# Tuning a helical minibinder against a carboxymuconolactone decarboxylase-like protein

The starting design is a 64-residue minibinder that lays two helices against a bacterial carboxymuconolactone decarboxylase-like domain-containing protein.

Target sequence: MTWIKSLSRGNAAGRLKALYEKNQRPNGTIANIFSAHSLRPHTLEGHTALYRAVLGHTGNVLALWYLEAVGLYVSVLNQCTYCIDHHAYAGGLAYAGKPEAWLAIADALMGDRLEEVFDGKELALLGYVRALTLAPAALTVESIETLRAAGASDGEILEVNQVTGYFAYANRVVLGLGVTLDGETR

Starting binder sequence: MKSPSDLTPREREERRRVLLRLYLEAIARVFRVAADPGGSAEALAEAEREVDRIREELVKLARR

Predicted structure:
Amino acid sequence: MTWIKSLSRGNAAGRLKALYEKNQRPNGTIANIFSAHSLRPHTLEGHTALYRAVLGHTGNVLALWYLEAVGLYVSVLNQCTYCIDHHAYAGGLAYAGKPEAWLAIADALMGDRLEEVFDGKELALLGYVRALTLAPAALTVESIETLRAAGASDGEILEVNQVTGYFAYANRVVLGLGVTLDGETR
Amino acid sequence: MKSPSDLTPREREERRRVLLRLYLEAIARVFRVAADPGGSAEALAEAEREVDRIREELVKLARR
């Protein structure tokens, strides 16, 4: 459900139909964040291309569960309930079936209590995520030097930067267009 | 219990936080039940229904 007109899967034709087929969930449904793009299918194509590049791509070296934790944290900071729901679940799947450990991580992210569950490089990278989400113009080269001193490689810094930017974008699609979980099944 | 439209902004945020914590716990329970070799299809279905119940409350709360 969205505040603007959207086209359902049953009403999709041409390029939109092909993009829906490519990006459908296993149960054949389309996530509401994707159908929110339906009046301009080229924006859906761009969204899903970026999503696949930053999250779960085999070229990434940071663990998928950690990149999901980054996305969840961005979504908490931006108060995006839709994205919190999706990525609390996705992080649980990625954490290799350890639901109590994932619960502790996600709860700490929701409460902005990062030090309860993270330290070292992972904590430093999440501090960067917070700054990039809330006050990107305040970042300096010293922000990068701090991450390097905590043991992050420049490639890992880029991975976290890209996931943070993607979720800021996704959160804005959701919040700016009134996308809800209504009508979505798991 | 108050409907979501009767909540102050602070009450709405507090209820959102409570619901999200319960939702996270319910999701963890689904994963635990699904991974249990001694678990049943009925136990999994009940855990999934609890996730759905809490998700419905989040949907109601999010309507603006």

The binder's first helix sets L20, L24, I27 and F31 along a largely nonpolar stretch that includes target I84, Y89, L93, L103 and M110. Its R21 and R32 form salt bridges with target D107 and E100. On the second helix, R55 pairs with target D85, and the terminal R64 rests against target W3.

All structures and effects on binding here are computational predictions, not measurements. Each variant is built on and compared with the reference, the best design so far. Residues belong to the binder unless marked as the target's.

## 1. A62E

Could A62E give the binder a tighter hold on the target?

Yes, the predicted hold is tighter, and this variant becomes the reference. A62, near the end of the second helix, has no steady partner. The longer glutamate reaches target T81, which plausibly explains the gain.

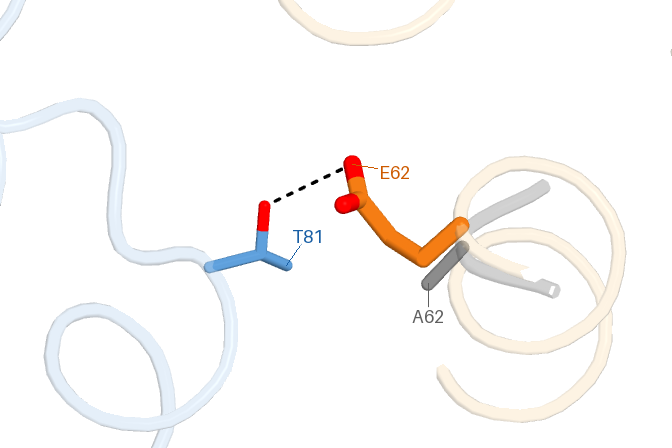
A62E beside target T81, with the old side chain gray, the new one orange and the target residue blue. The close-ups each come from a single predicted structure, whose polar contacts are dashed; the discussion ignores those that don't recur across predictions.

## 2. R16W+I27M

Does binding survive R16W+I27M intact?

Yes, predicted binding is about the same, and the reference stays. In the first helix, W16 keeps arginine's hydrogen bond to target T81 and adds contact with target Q79 and I84. M27 retains target Y89 but loses target A88. The changes may offset each other, or both may matter little.

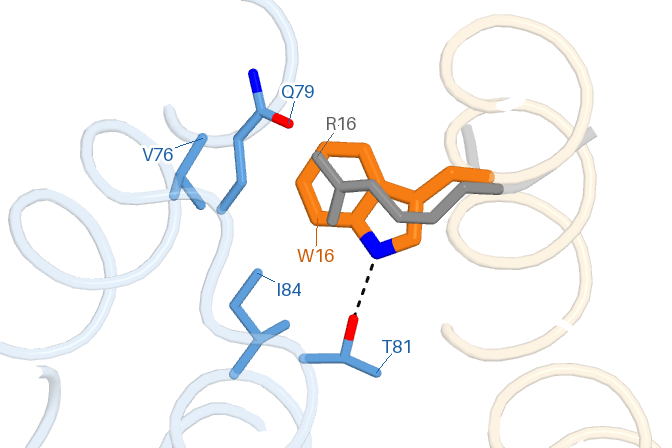
R16W among target V76, Q79, T81 and I84.

## 3. L20E+L24Y

What impact does L20E+L24Y have on binding strength?

Predicted strength falls sharply, so the pair is dropped. In the reference, L20 lies against target I84 and M110, and L24 against target L103, A106 and D107. The variant cannot be placed reliably, so its contacts are unknown. A charge and a bulky ring probably fit this mostly greasy surface poorly, though neither can be blamed alone.

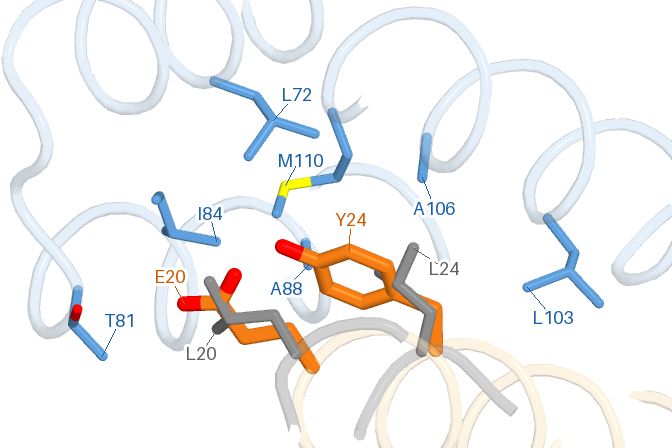
L20E+L24Y near target I84, A88, L103, A106 and M110.

## 4. R64Y

How would binding shift if the binder took on R64Y?

It is predicted to weaken, so R64 stays. This arginine leans on target W3 and hydrogen-bonds to the backbone of target L175, whereas tyrosine finds no lasting contact. A new touch between E62 and target T180 apparently fails to compensate.

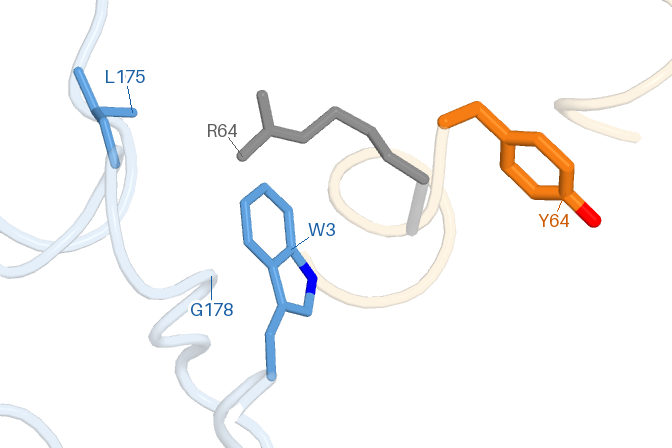
R64Y near target W3, L175 and G178.

## 5. R16W+Y23L

Could R16W+Y23L tighten the binder's hold?

Yes, the predicted hold is much tighter, making this the reference. W16 again spreads over target Q79 and I84. L23 stays against target D85 but gives up tyrosine's hydrogen bonds to target D85 and R186. Since R16W brings no gain in variant 2, the smaller residue at 23 may be important, alone or together with W16, but no variant isolates it.

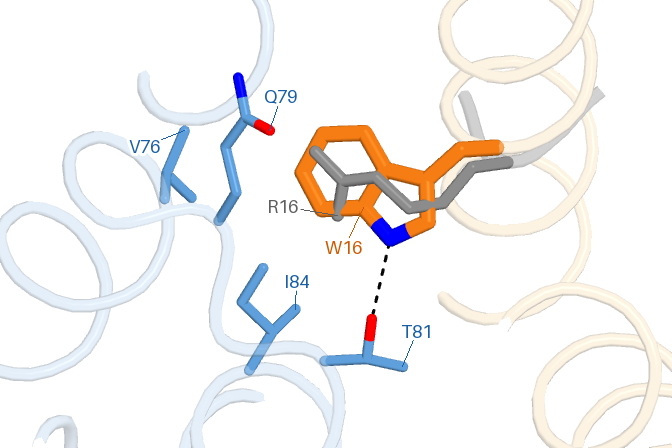
R16W with target V76, Q79, T81 and I84.

## 6. E48D

Does binding come through E48D intact?

Yes, it is computed to be similar, and the reference stands. Neither acid at this second-helix position steadily touches the target, so shortening the side chain probably has little to disturb.

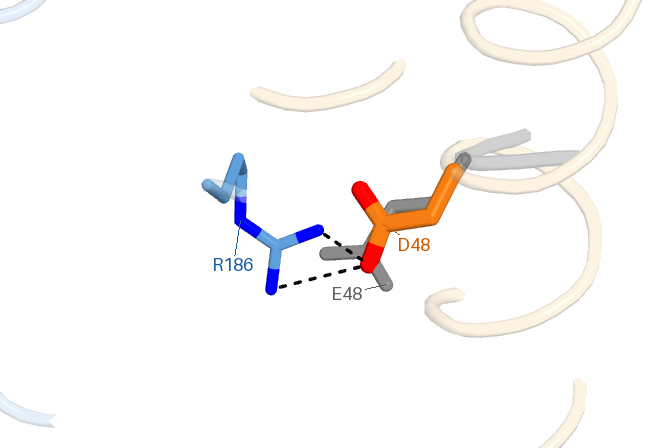
E48D near target R186.

## 7. R17M+R55M+E62R

What does R17M+R55M+E62R do to binding strength?

Predicted strength drops steeply, and none of the changes is kept. M17 loses arginine's hydrogen bond to the backbone of target M110. M55 still touches target D85 but cannot form the salt bridge. R62 gives up glutamate's hydrogen bond to target T81 and only grazes target Q79. Any of these polar losses could contribute.

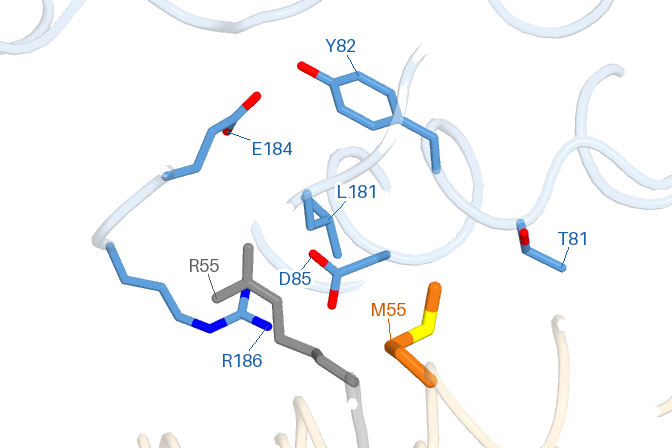
R55M among target T81, D85, L181 and R186.

## 8. E25V

How would binding respond to E25V?

It is not expected to shift much, so E25 stays. Glutamate and valine both touch target L103 from the first helix, suggesting that either side chain's carbon atoms suffice.

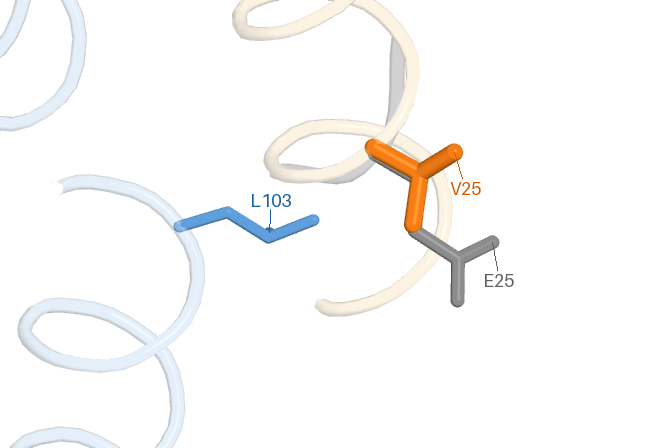
E25V beside target L103.

## 9. I27M+A34M+E56Q

Could I27M+A34M+E56Q give a firmer grip?

Yes, the modelled grip is firmer, and this becomes the reference. Where I27 meets only target Y89, M27 also reaches target D85 and A88. M34 finds target L93, which alanine does not, while Q56 merely brushes target D182. Elsewhere, R32 gains contact with target P99, and E48 a salt bridge to target R186. Broader packing is a plausible cause, but the credit cannot be divided.

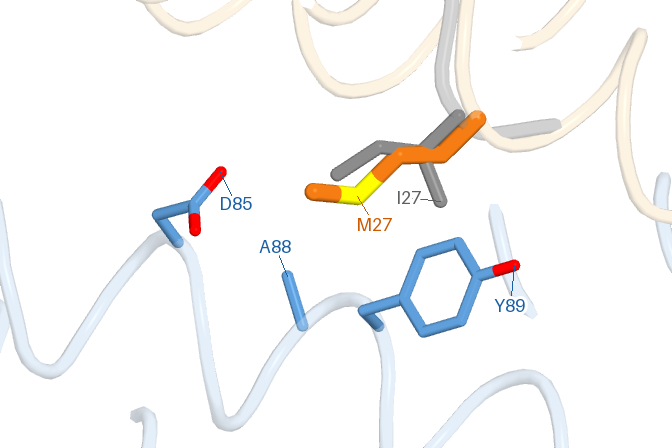
I27M with target D85, A88 and Y89.

## 10. E48D

Does binding survive E48D in this new reference?

Yes, predicted binding holds about level, and E48 stays. This time glutamate has a hydrogen bond to target Y89 and a salt bridge to target R186, and the shorter aspartate loses both. They may be worth little, or a new hydrogen bond from R55 to the backbone of target E184 may compensate.

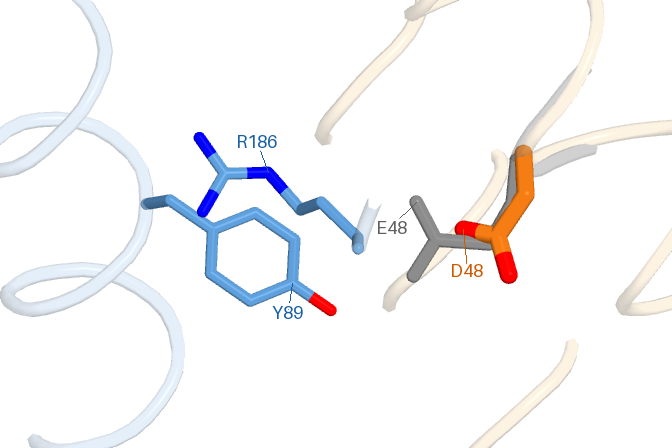
E48D near target Y89 and R186.

## 11. D6R+M27V

What is the impact of D6R+M27V on binding strength?

Computed strength decreases, so the reference remains. Loop position 6 has no steady target contact before or after. The short, branched V27 keeps target Y89 but loses target D85 and A88. That lost reach seems the likelier cause, although an indirect effect of the charge reversal is possible.

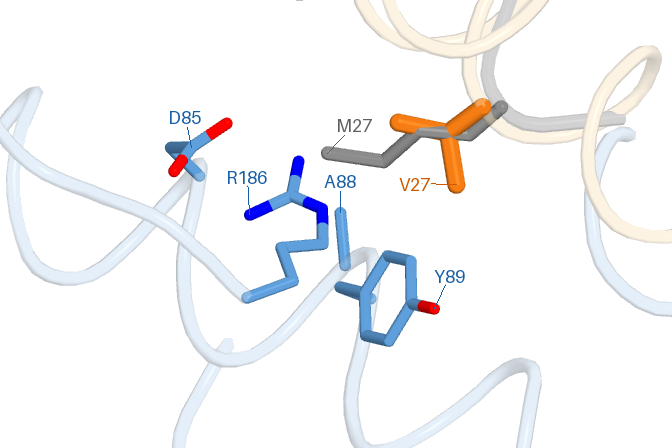
M27V among target D85, A88, Y89 and R186.

## 12. L20F+L23F+M27V

How would binding shift with L20F+L23F+M27V?

It is predicted to weaken greatly, and the variant is discarded. F20 keeps target I84 and M110 and adds target T81, F23 stays on target D85, and V27 again touches only target Y89. Meanwhile W16 trades target Q79 for target M110. The loss exceeds that of variant 11, hinting that one or both rings disturb a fit suited to leucine.

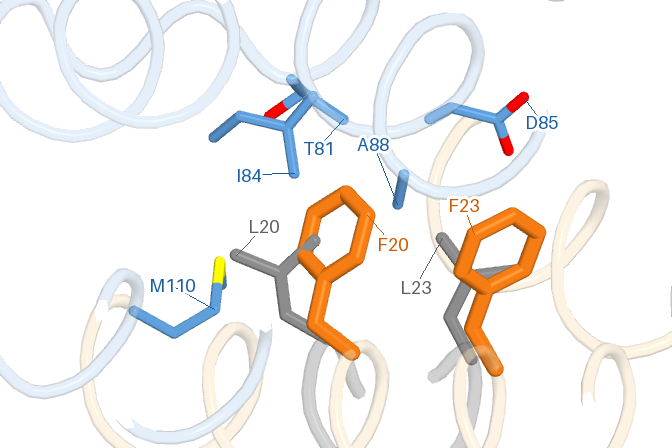
L20F+L23F near target T81, I84, D85 and M110.

## 13. R64K

Could R64K make the binder hold on more tightly?

No, the predicted hold stays similar, and R64 is retained. Lysine only skims target W3, where arginine rests more fully, while R63 gains a salt bridge to target D182. Given tyrosine's poorer result, a flexible, positive side chain may suit this terminus.

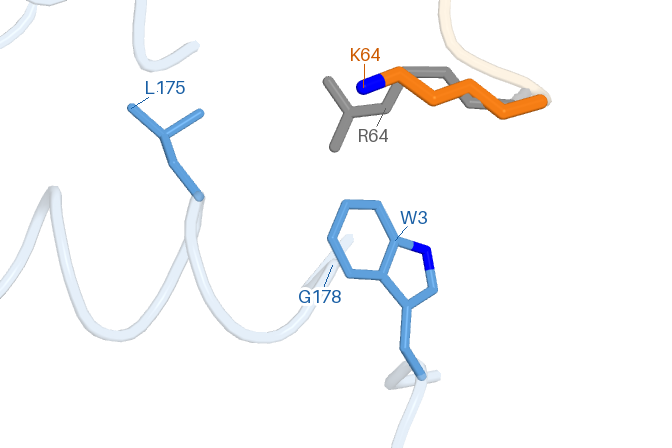
R64K near target W3, L175 and G178.

## 14. R21I

Does binding remain intact after R21I?

Yes, it is predicted to be about equal, leaving the reference as it is. Isoleucine loses the salt bridge and hardly reaches target D107. That bridge looks dispensable, though R55 also gains a hydrogen bond to the backbone of target E184.

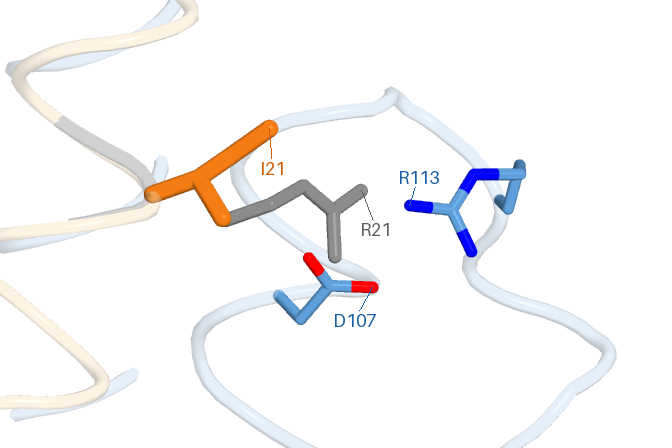
R21I beside target D107 and R113.

## 15. M27T+F31Y+R55T

How does M27T+F31Y+R55T affect binding strength?

Predicted strength falls a long way, so nothing carries forward. T27 loses target D85 and A88 and scarcely meets target Y89. Y31 adds a hydrogen bond to the backbone of target Y89 but leaves target L93. T55 keeps target L181 but loses the salt bridge to target D85. Variant 7 loses that bridge too, suggesting it matters, though neither variant tests it alone.

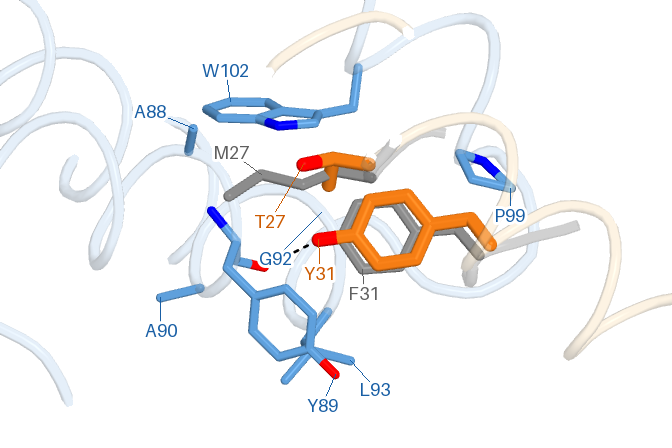
M27T+F31Y among target A88, Y89, G92, L93 and P99.

## 16. R32K+R64K

How would binding move if the binder took on R32K+R64K?

Little movement is predicted, and the reference stays. K32 preserves the contact with target P99 and the salt bridge to target E100, so either positive residue seems to serve. K64 loses steady contact with target W3 at no evident cost.

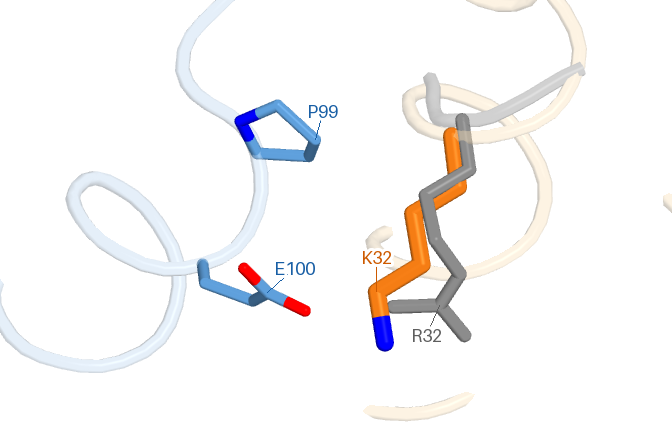
R32K beside target P99 and E100.

## 17. M27Q

Could M27Q strengthen the binder's hold?

No, the computed hold is similar, so M27 stays. Glutamine, of comparable length, still lies against target A88 and Y89 and adds hydrogen bonds to target D85 and the backbone of target Y89. Reach may matter more than polarity here.

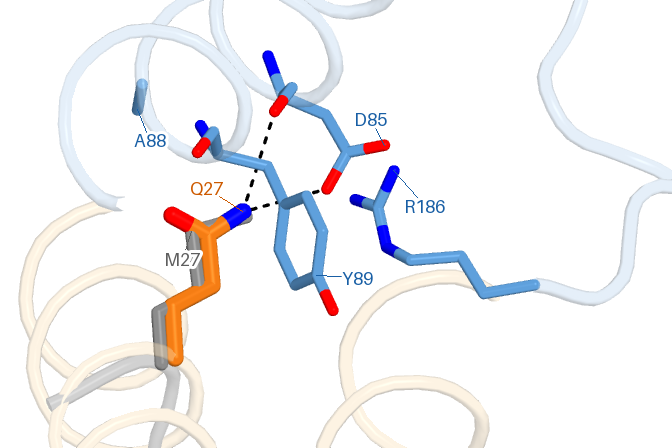
M27Q with target D85, A88, Y89 and R186.

## 18. R21K+M27F

Does binding survive R21K+M27F intact?

Yes, predicted binding is about unchanged, and the reference stands. K21 keeps the salt bridge to target D107, and F27 covers target D85, A88 and Y89 as methionine does. The ring appears to fit, even though E48 loses its bridge to target R186.

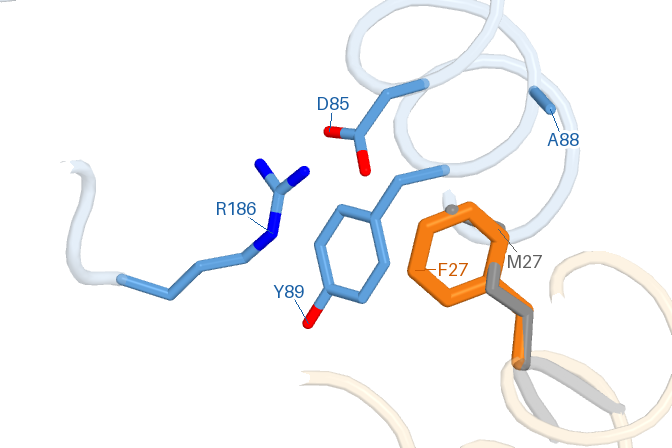
M27F among target D85, A88, Y89 and R186.

## The best design and what the target wants

Variant 9 is the best overall, with far better predicted binding than the start. It carries R16W+Y23L+I27M+A34M+E56Q+A62E.

Final binder sequence: MKSPSDLTPREREERWRVLLRLLLEAMARVFRVMADPGGSAEALAEAEREVDRIRQELVKLERR

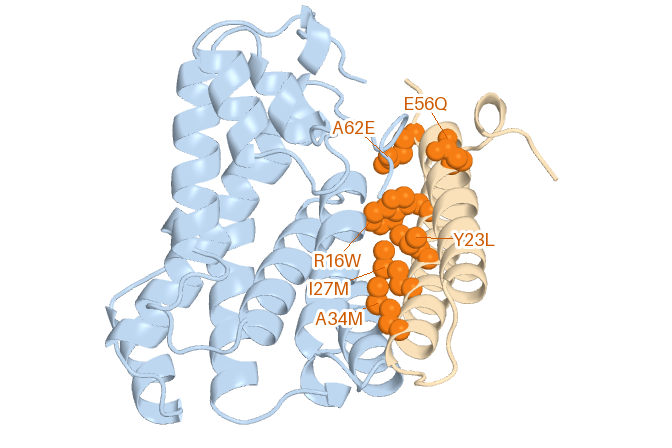
The final complex, with the target pale blue, the binder pale orange and side chains that differ from the start as orange spheres.

The predictions favor a largely nonpolar face on the first helix: W16 and L20 over target I84, L23 beside target D85, L24 at target A106, and F31 and M34 around target L93. Position 27 does best with enough reach to span target D85, A88 and Y89, which methionine, glutamine and phenylalanine all offer. On the second helix, they favor E62 against target T81 and R55 paired with target D85. Many of these preferences are inferred from combined changes.

Positions 21, 25, 32 and 48 tolerate the substitutions tried, and position 64 accepts arginine or lysine. The predictions argue against tyrosine at 64 and against combinations that put charge or aromatic bulk at 20 and 24, place short branched residues at 27, or remove the positive charge at 55.